Client: The target is a thermonuclease family protein from Bacillota.

Target sequence: YLEQKALDSVKEVTGIFTQTISNDQRILAEFVRHVDGDTTVLRIDGKEQKVRFLLIDTPETVKPNTKVQPYGIEASNRTKELLSTASEITFEYDKGDKTDRYGRALGYIFVDGTLLQKTLVREGLARVAYIKEPNTKYLLELEEAQEKAENESLGI

Starting minibinder: QEREERRRRNEEEMKRYGVKDFKQELMEDLEENGGSVGEVSEEVLREMFRYAEKNPDEIAKKPPDEAMREAKRKVEEELRRRSQ

Structure prediction before any mutation:
């Protein structure tokens, strides 16, 4: 009883602890409209903002360049699916620049408590990219996810 | 020497991603009511994408709306020269 309860408690506490540590910095958000695999529009603190996901890049899908990179449409559709079916979306700024030169909010998206960037990278739909200190809070976690995807020969 | 090389590589990577971002923002501008560049033909748009790919520094050093207008102006000048 105690050992099994301890094992279950460790798994539950680890999940809860991760969310609790991040909750003070995570802002409840609302999905407004889809943009691309690494970009969306969220309502954050009552204001619609274009969001650029920190630390990842998804393949280019923009025309008329006419070159759609492999998995670009797939990554875009996956981001749309995750955001549109989420029960709860939260957004977290990092320590560095909060916006880019286009005025897009720079941060991390959590879909039902799971880092969206990690899901895309782990599934091979995004690569770790745009590394600019100090906006690197989840860099090691994302690099681990990328290594696992590469070891399984997933996606890009 | 490694620190300098790593910094240089990161700067070049950021320029390439800046080109991708420019293309995406340009497409959104063209869909907006009252956008910075107004309407452009498909040929002009294709050449604006090529301009950004060939001139990452030029599009990065200006405010976004100014970079788009400059790109359009230069592309239209080039196309006029080709038609003469």
């Amino acid at each position: 009883y105690l050992e099994q309860k301890a094992l279950d408690s460790v798994k539950e506490v680890t999940g809860i602890f991760t969310q609790t540590i991040s909750n003070d910095q995570r802002i409840l958000a609302e999905f407004v409209r889809h943009v691309d695999g690494d970009t969306t529009v969220l309502r954050i603190d009552g204001k619609e903002q274009k969001v650029r996901f920190l630390l990842i890049d998804t393949p280019e899908t923009v025309k008329p360049n006419t070159k759609v990179q492999p998995y670009g449409i797939e990554a875009s559709n996956r981001t749309k699916e995750l955001l549109s079916t989420a029960s709860e979306i939260t957004f977290e700024y990092d320590k560095g620049d909060k916006t880019d030169r286009y005025g897009r909010a720079l941060g991390y998206i959590f879909v039902d408590g799971t880092l969206l960037q990690k899901t895309l990278v782990r599934e091979g739909l995004a690569r770790v990219a745009y590394i600019k200190e100090p906006n690197t809070k989840y860099l090691l976690e994302l690099e681990e996810a990328q290594e696992k995807a590469e070891n399984e020969s997933l996606g890009i | 020497q490694e620190r300098e090389e790593r910094r240089r590589r990161n700067e070049e990577e950021m320029k390439r991603y800046g080109v991708k971002d420019f293309k995406q923002e340009l497409m959104e501008d063209l869909e907006e009511n009252g956008g910075s560049v107004g309407e452009v033909s498909e040929e002009v748009l294709r050449e604006m994408f090529r301009y950004a790919e060939k001139n990452p520094d030029e599009i990065a050093k200006k405010p976004p709306d100014e970079a788009m207008r400059e790109a359009k102006r230069k592309v239209e000048e080039e196309l006029r020269r080709r038609s003469q």

Consultant: All structures and effects here are computed, not measured by experiment.

Client: In the binder's first helix, Gln24 hydrogen-bonds to the target's Asp36 and Arg104. What's the predicted effect of Gln24 to Asn on binding?

Consultant: Negative. The mutant has no reliable placement on the target. Asparagine keeps the amide but is one carbon shorter, so it probably cannot span those partners.

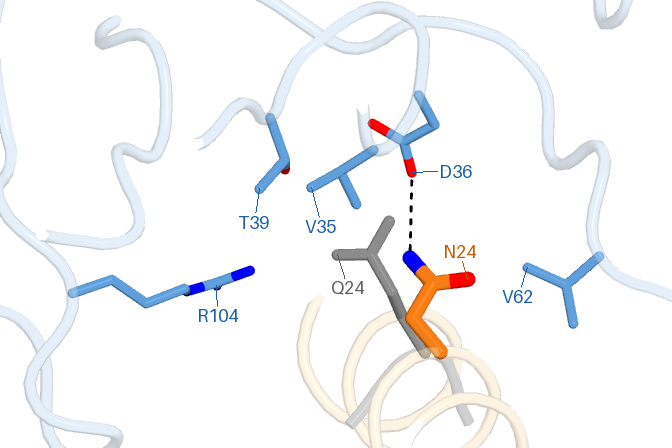
Gln24 to Asn near the target's Asp36 and Arg104, with old side chain gray, new orange and target residues blue. Dashes in these pictures mark polar contacts in a single prediction; the description keeps to bonds found in a majority of the models.

Client: Asp21 pairs with the target's Arg104, hydrogen-bonds to its Tyr130 and rests on its Tyr102, near its Asp100. Binder Arg46 lies against target Pro64. Does Asp21 to Lys with Arg46 to Asn favour predicted binding or disfavour it?

Consultant: Disfavours it, leaving the docking uncertain. Lysine would face Arg104 with a like charge, though either mutation could be responsible.

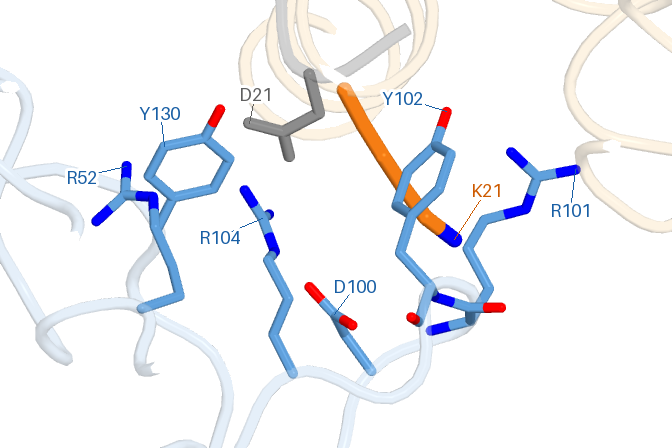
Asp21 to Lys, overlaid on the baseline, near target Tyr102 and Arg104.

Client: Glu25 forms salt bridges with the target's Lys50 and Arg104 and contacts its Tyr102. Binder Glu53 has no lasting partner. Tighter or looser predicted binding after Glu25 to Gln and Glu53 to Lys?

Consultant: Looser, with no dependable binding position. I suspect the loss of Glu25's charge between basic partners, but the mutations aren't separated.

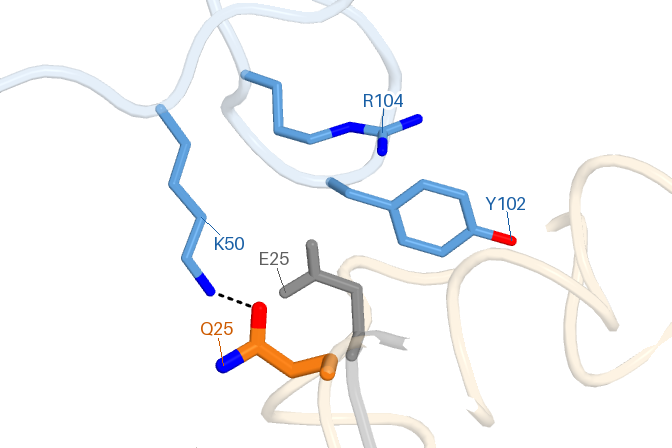
Glu25 to Gln beside target Lys50, Tyr102 and Arg104.

Client: What's the modelled effect of Glu25 to Asp, together with Phe22 to Val, where the binder's ring grazes target Tyr102?

Consultant: Negative, and the docking is again unclear. Aspartate keeps the charge but may lack the reach, while losing the ring could disturb the binder's own packing.

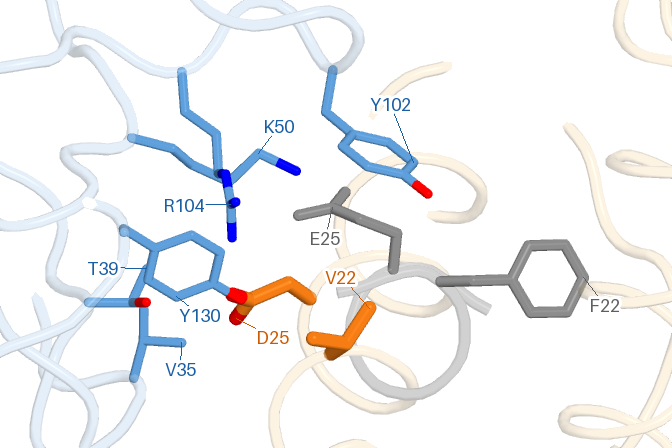
Glu25 to Asp and Phe22 to Val, overlaid on the baseline, near target Lys50, Tyr102 and Arg104.

Client: In the second helix, Leu45 and Arg46 both lean on target Pro64. Do Leu45 to Ile and Arg46 to Val favour computed binding?

Consultant: They disfavour it, and no convincing complex emerges. Both new side chains branch next to the backbone, which suits helices less well and may spoil the fit around the proline.

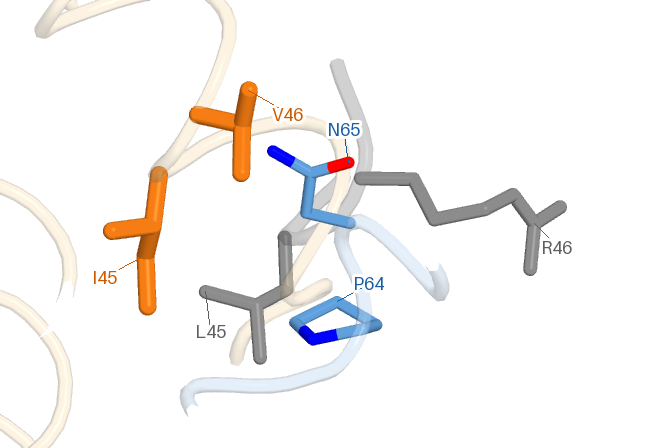
Leu45 to Ile and Arg46 to Val, overlaid on the baseline, near target Pro64 and Asn65.

Client: Tyr17 sits against the target's Asp57, Ala129 and Tyr130. Binder Glu31 has no regular contact, and Ala60 brushes target Arg101. Tighter or looser in the prediction after Tyr17 to Lys, Glu31 to Arg and Ala60 to Leu?

Consultant: Much tighter, so this becomes the baseline. Lys17 keeps contact with Tyr130, Arg31 rests on target Arg33, and Leu60 still just brushes Arg101. The binder's Glu13 gains packing on Tyr130 and a hydrogen bond to its backbone, and its Gln24 adds one to target Asp38. Removing the bulky ring may let the helix settle better, even though Lys17 and Arg31 both approach positive charges. No single mutation can take the credit.

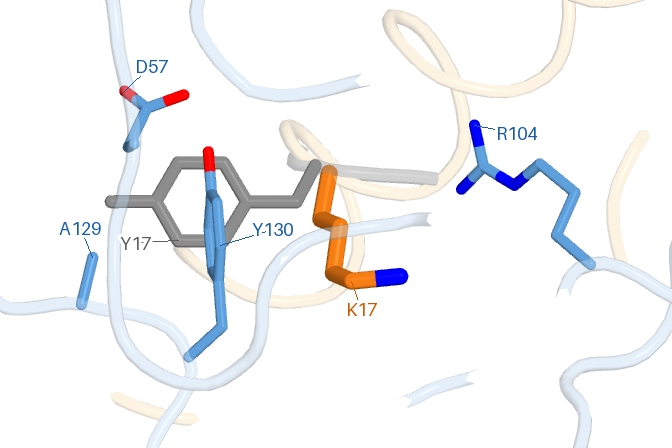
Tyr17 to Lys near target Asp57, Arg104, Ala129 and Tyr130.

Client: Besides holding Tyr130, Glu13 pairs with target Arg127. Gln24 now bonds to target Asp36, Asp38 and Arg104. What's the predicted effect of Glu13 to Gln plus Gln24 to His?

Consultant: Negative. Gln13 retains only the Tyr130 packing. His24 keeps the Asp36 bond alone and touches target Val62, while binder Met14 loses Tyr130. The thinner polar network at both sites probably explains it.

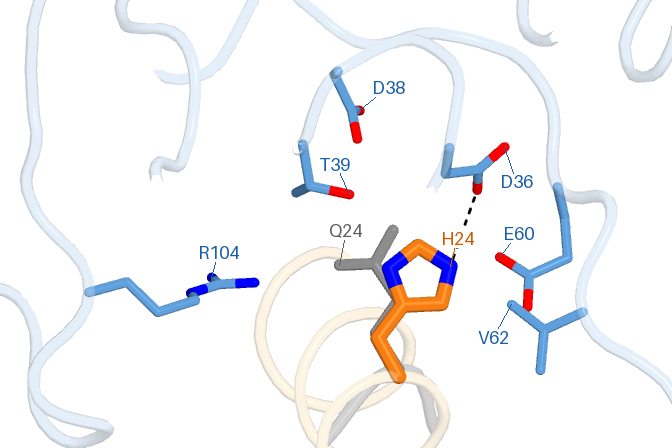
Gln24 to His near target Asp36, Asp38, Val62 and Arg104.

Client: Lys20 makes salt bridges with the target's Asp38 and Asp57, bonds to its Thr58 backbone and lies against its Glu60, near its Arg52. Does Lys20 to Trp favour modelled binding or disfavour it?

Consultant: Strongly disfavours it, with no trustworthy docking. This acidic pocket appears to need a slender, positive side chain, and tryptophan is bulky and neutral.

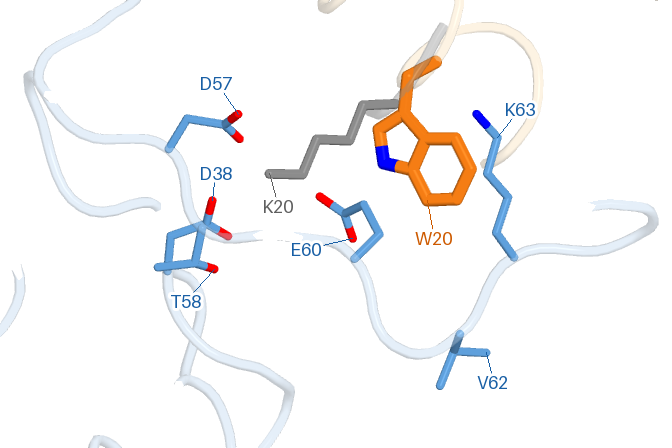
Lys20 to Trp among target Asp38, Asp57, Thr58 and Glu60.

Client: Next come Gln24 to Glu in that hydrogen-bond network, Ile59 to Val, which skims target Arg101, and Ala67 to Val, which has no steady partner. Is predicted binding tighter or looser?

Consultant: Far looser, and the binder's placement is unresolved. Glutamate would bring negative charge beside the target's Asp36 and Asp38, a plausible cause, though the valines may contribute.

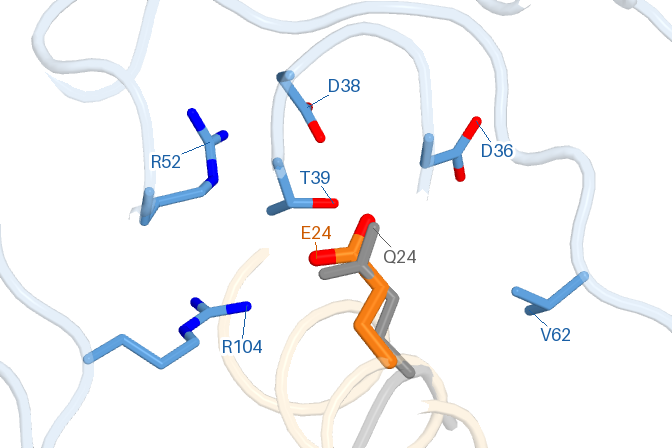
Gln24 to Glu, overlaid on the baseline, near target Asp36, Asp38 and Arg104.

Client: Gly18 lightly touches target Tyr102, and Lys23 pairs with target Glu60. What's the computed effect of Gly18 to Ala with Lys23 to Arg?

Consultant: Positive, and both carry forward. Each keeps its contact. Binder Gln24 trades target Asp38 for Thr39, Glu42 gains a hydrogen bond to target Asn65, and Glu28 stops packing on target Lys50. Alanine may steady the helix and arginine may hold Glu60 better, but their shares are unknown.

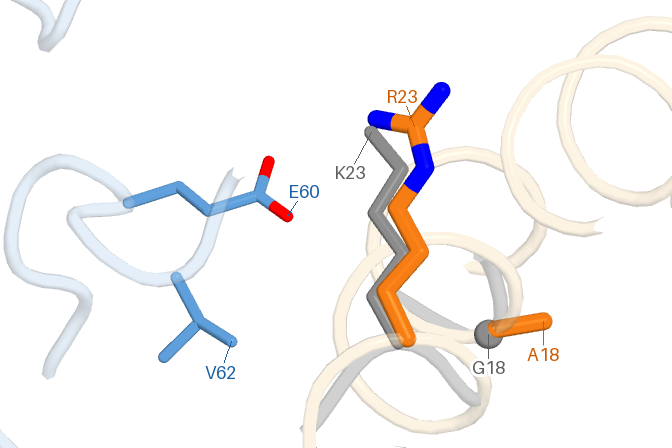
Lys23 to Arg and Gly18 to Ala, with target Glu60 and Val62.

Client: Asp65, in the binder's fourth helix, has no persistent target contact. Does Asp65 to Asn favour predicted binding?

Consultant: It seems to make little difference, so the baseline stands. Asparagine finds no partner either.

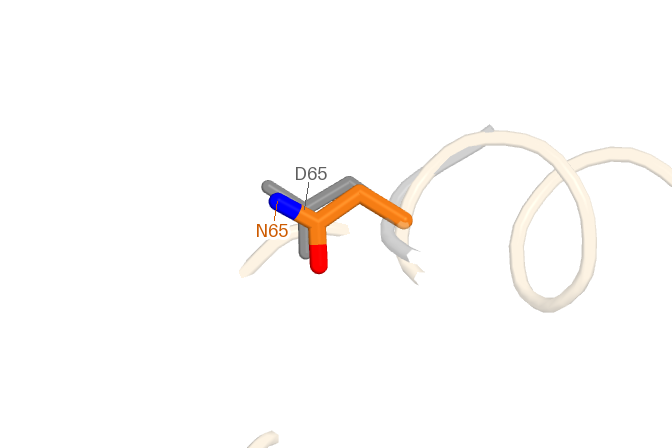
Asp65 to Asn, with no target residue close enough to draw.

Client: Ala18 grazes target Tyr102, Lys20 fills the acidic pocket, and Asp21 pairs with target Arg104. Tighter or looser in the model after Ala18 to Gly, Lys20 to Arg and Asp21 to Tyr?

Consultant: Much looser, without a credible docked arrangement. Arginine keeps the charge but may crowd the pocket, tyrosine cannot make the salt bridge, and glycine may loosen the helix. Any could contribute.

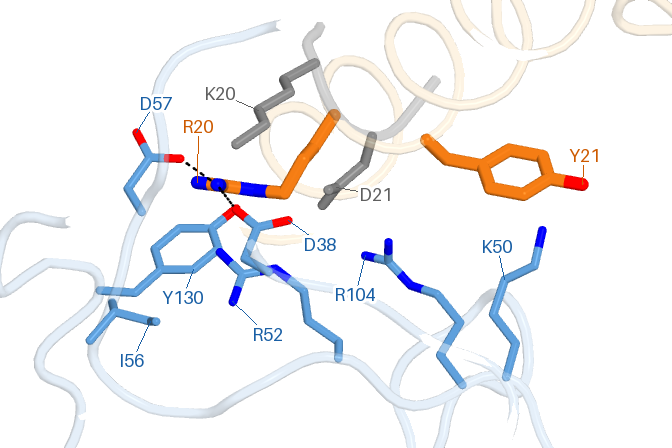
Lys20 to Arg and Asp21 to Tyr near target Asp38, Asp57 and Arg104.

Client: The binder's own Asp57, in its third helix, makes no consistent target contact. What's the expected effect of Asp57 to Glu?

Consultant: Neutral, and it isn't kept. Glutamate also finds no partner. Binder Glu42 loses its bond to target Asn65, which suggests that bond matters little.

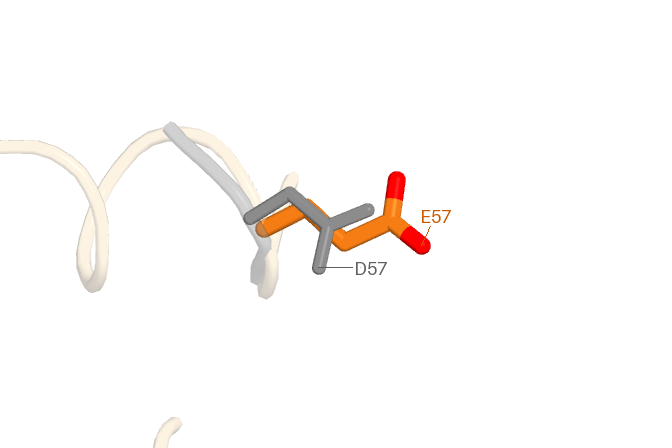
Binder Asp57 to Glu, with no target residue close enough to draw.

Client: Met68, in the fourth helix, just reaches target Tyr102. Does Met68 to Phe favour predicted binding or disfavour it?

Consultant: Favours it, giving a new baseline. Phenylalanine's touch on Tyr102 is equally light, so the contacts don't explain the gain. The ring might firm up the binder's own packing.

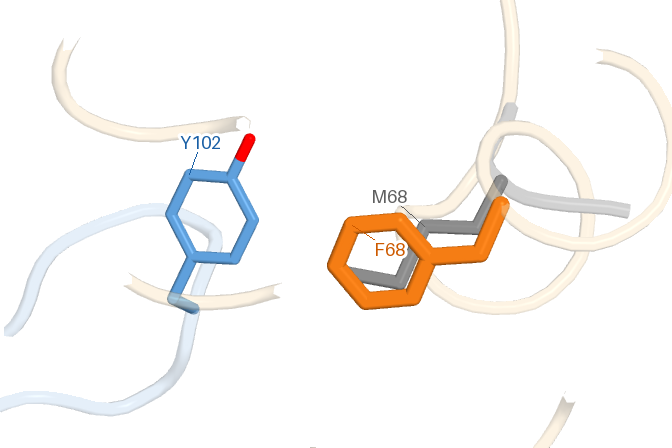
Met68 to Phe beside target Tyr102.

Client: Arg23 pairs with target Glu60, and Leu60 now lies against target Arg101. Tighter or looser computed binding after Arg23 to Tyr and Leu60 to Ser?

Consultant: Looser. Tyr23 rests on target Lys63 instead, Ser60 hardly reaches Arg101, and binder Gln24 loses its bond to target Thr39. The missing salt bridge and reduced packing could both cost something.

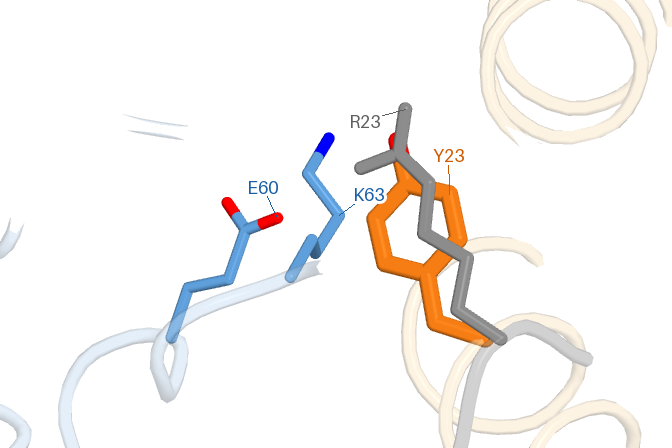
Arg23 to Tyr near target Glu60 and Lys63.

Client: Binder Asp65 still has no partner. What's the predicted effect of Asp65 to Asn on this baseline?

Consultant: Negative this time. Asn65 makes no steady contact, while binder Gln24 switches its hydrogen bond from target Thr39 to Asp38. The contacts offer no clear cause.

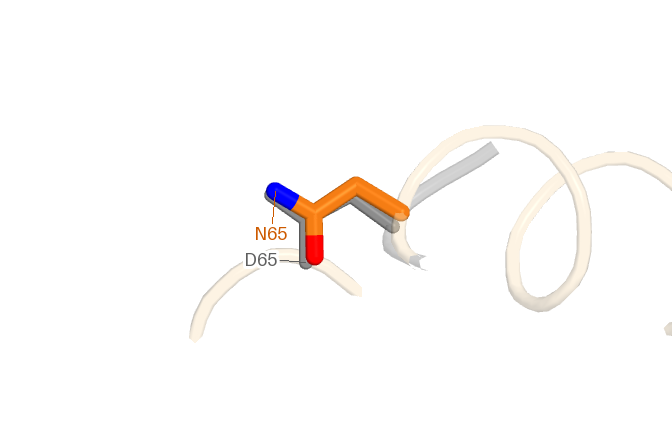
Asp65 to Asn, with no target residue near enough to show.

Client: Which design comes out best overall?

Consultant: The one carrying Tyr17 to Lys, Gly18 to Ala, Lys23 to Arg, Glu31 to Arg, Ala60 to Leu and Met68 to Phe. It is predicted to bind far better than the start, with a confidently modelled interface.

Its sequence: QEREERRRRNEEEMKRKAVKDFRQELMEDLRENGGSVGEVSEEVLREMFRYAEKNPDEILKKPPDEAFREAKRKVEEELRRRSQ

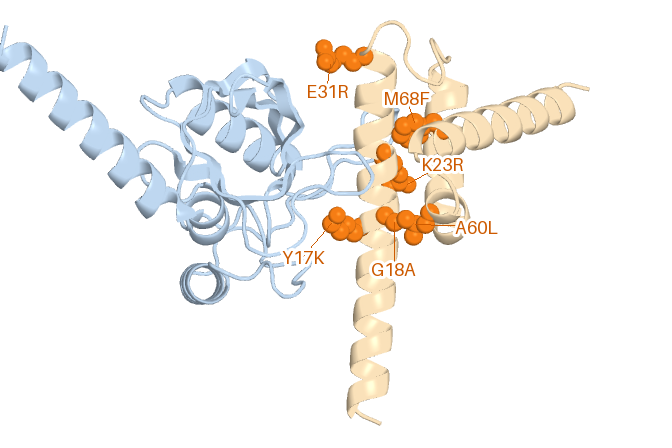
The final complex, with target pale blue, binder pale orange and changed side chains as orange spheres.

Client: So what does this target want from a binder?

Consultant: The predictions favour a first helix that matches its mixed charges. The clearest needs are slender, positive Lys20 for the target's Asp38 and Asp57, and a full-length amide, Gln24, for its Asp36, Thr39 and Arg104. Evidence from combined mutations supports acidic Glu13 for target Arg127, Asp21 and Glu25 for target Arg104 and Lys50, and basic Arg23 for target Glu60.

Packing surrounds that core. Binder Glu13, Met14 and Lys17 cover target Tyr130, while Leu45, Arg46 and Phe49 cover target Pro64. Binder Leu60 and Pro64 meet target Arg101, and aromatic Phe68 is favoured near target Tyr102.

The predictions argue against bulk at binder position 20 and a shorter or differently charged side chain at 24. More tentatively, avoid removing the charges at 13, 21, 23 and 25, or placing isoleucine and valine at 45 and 46.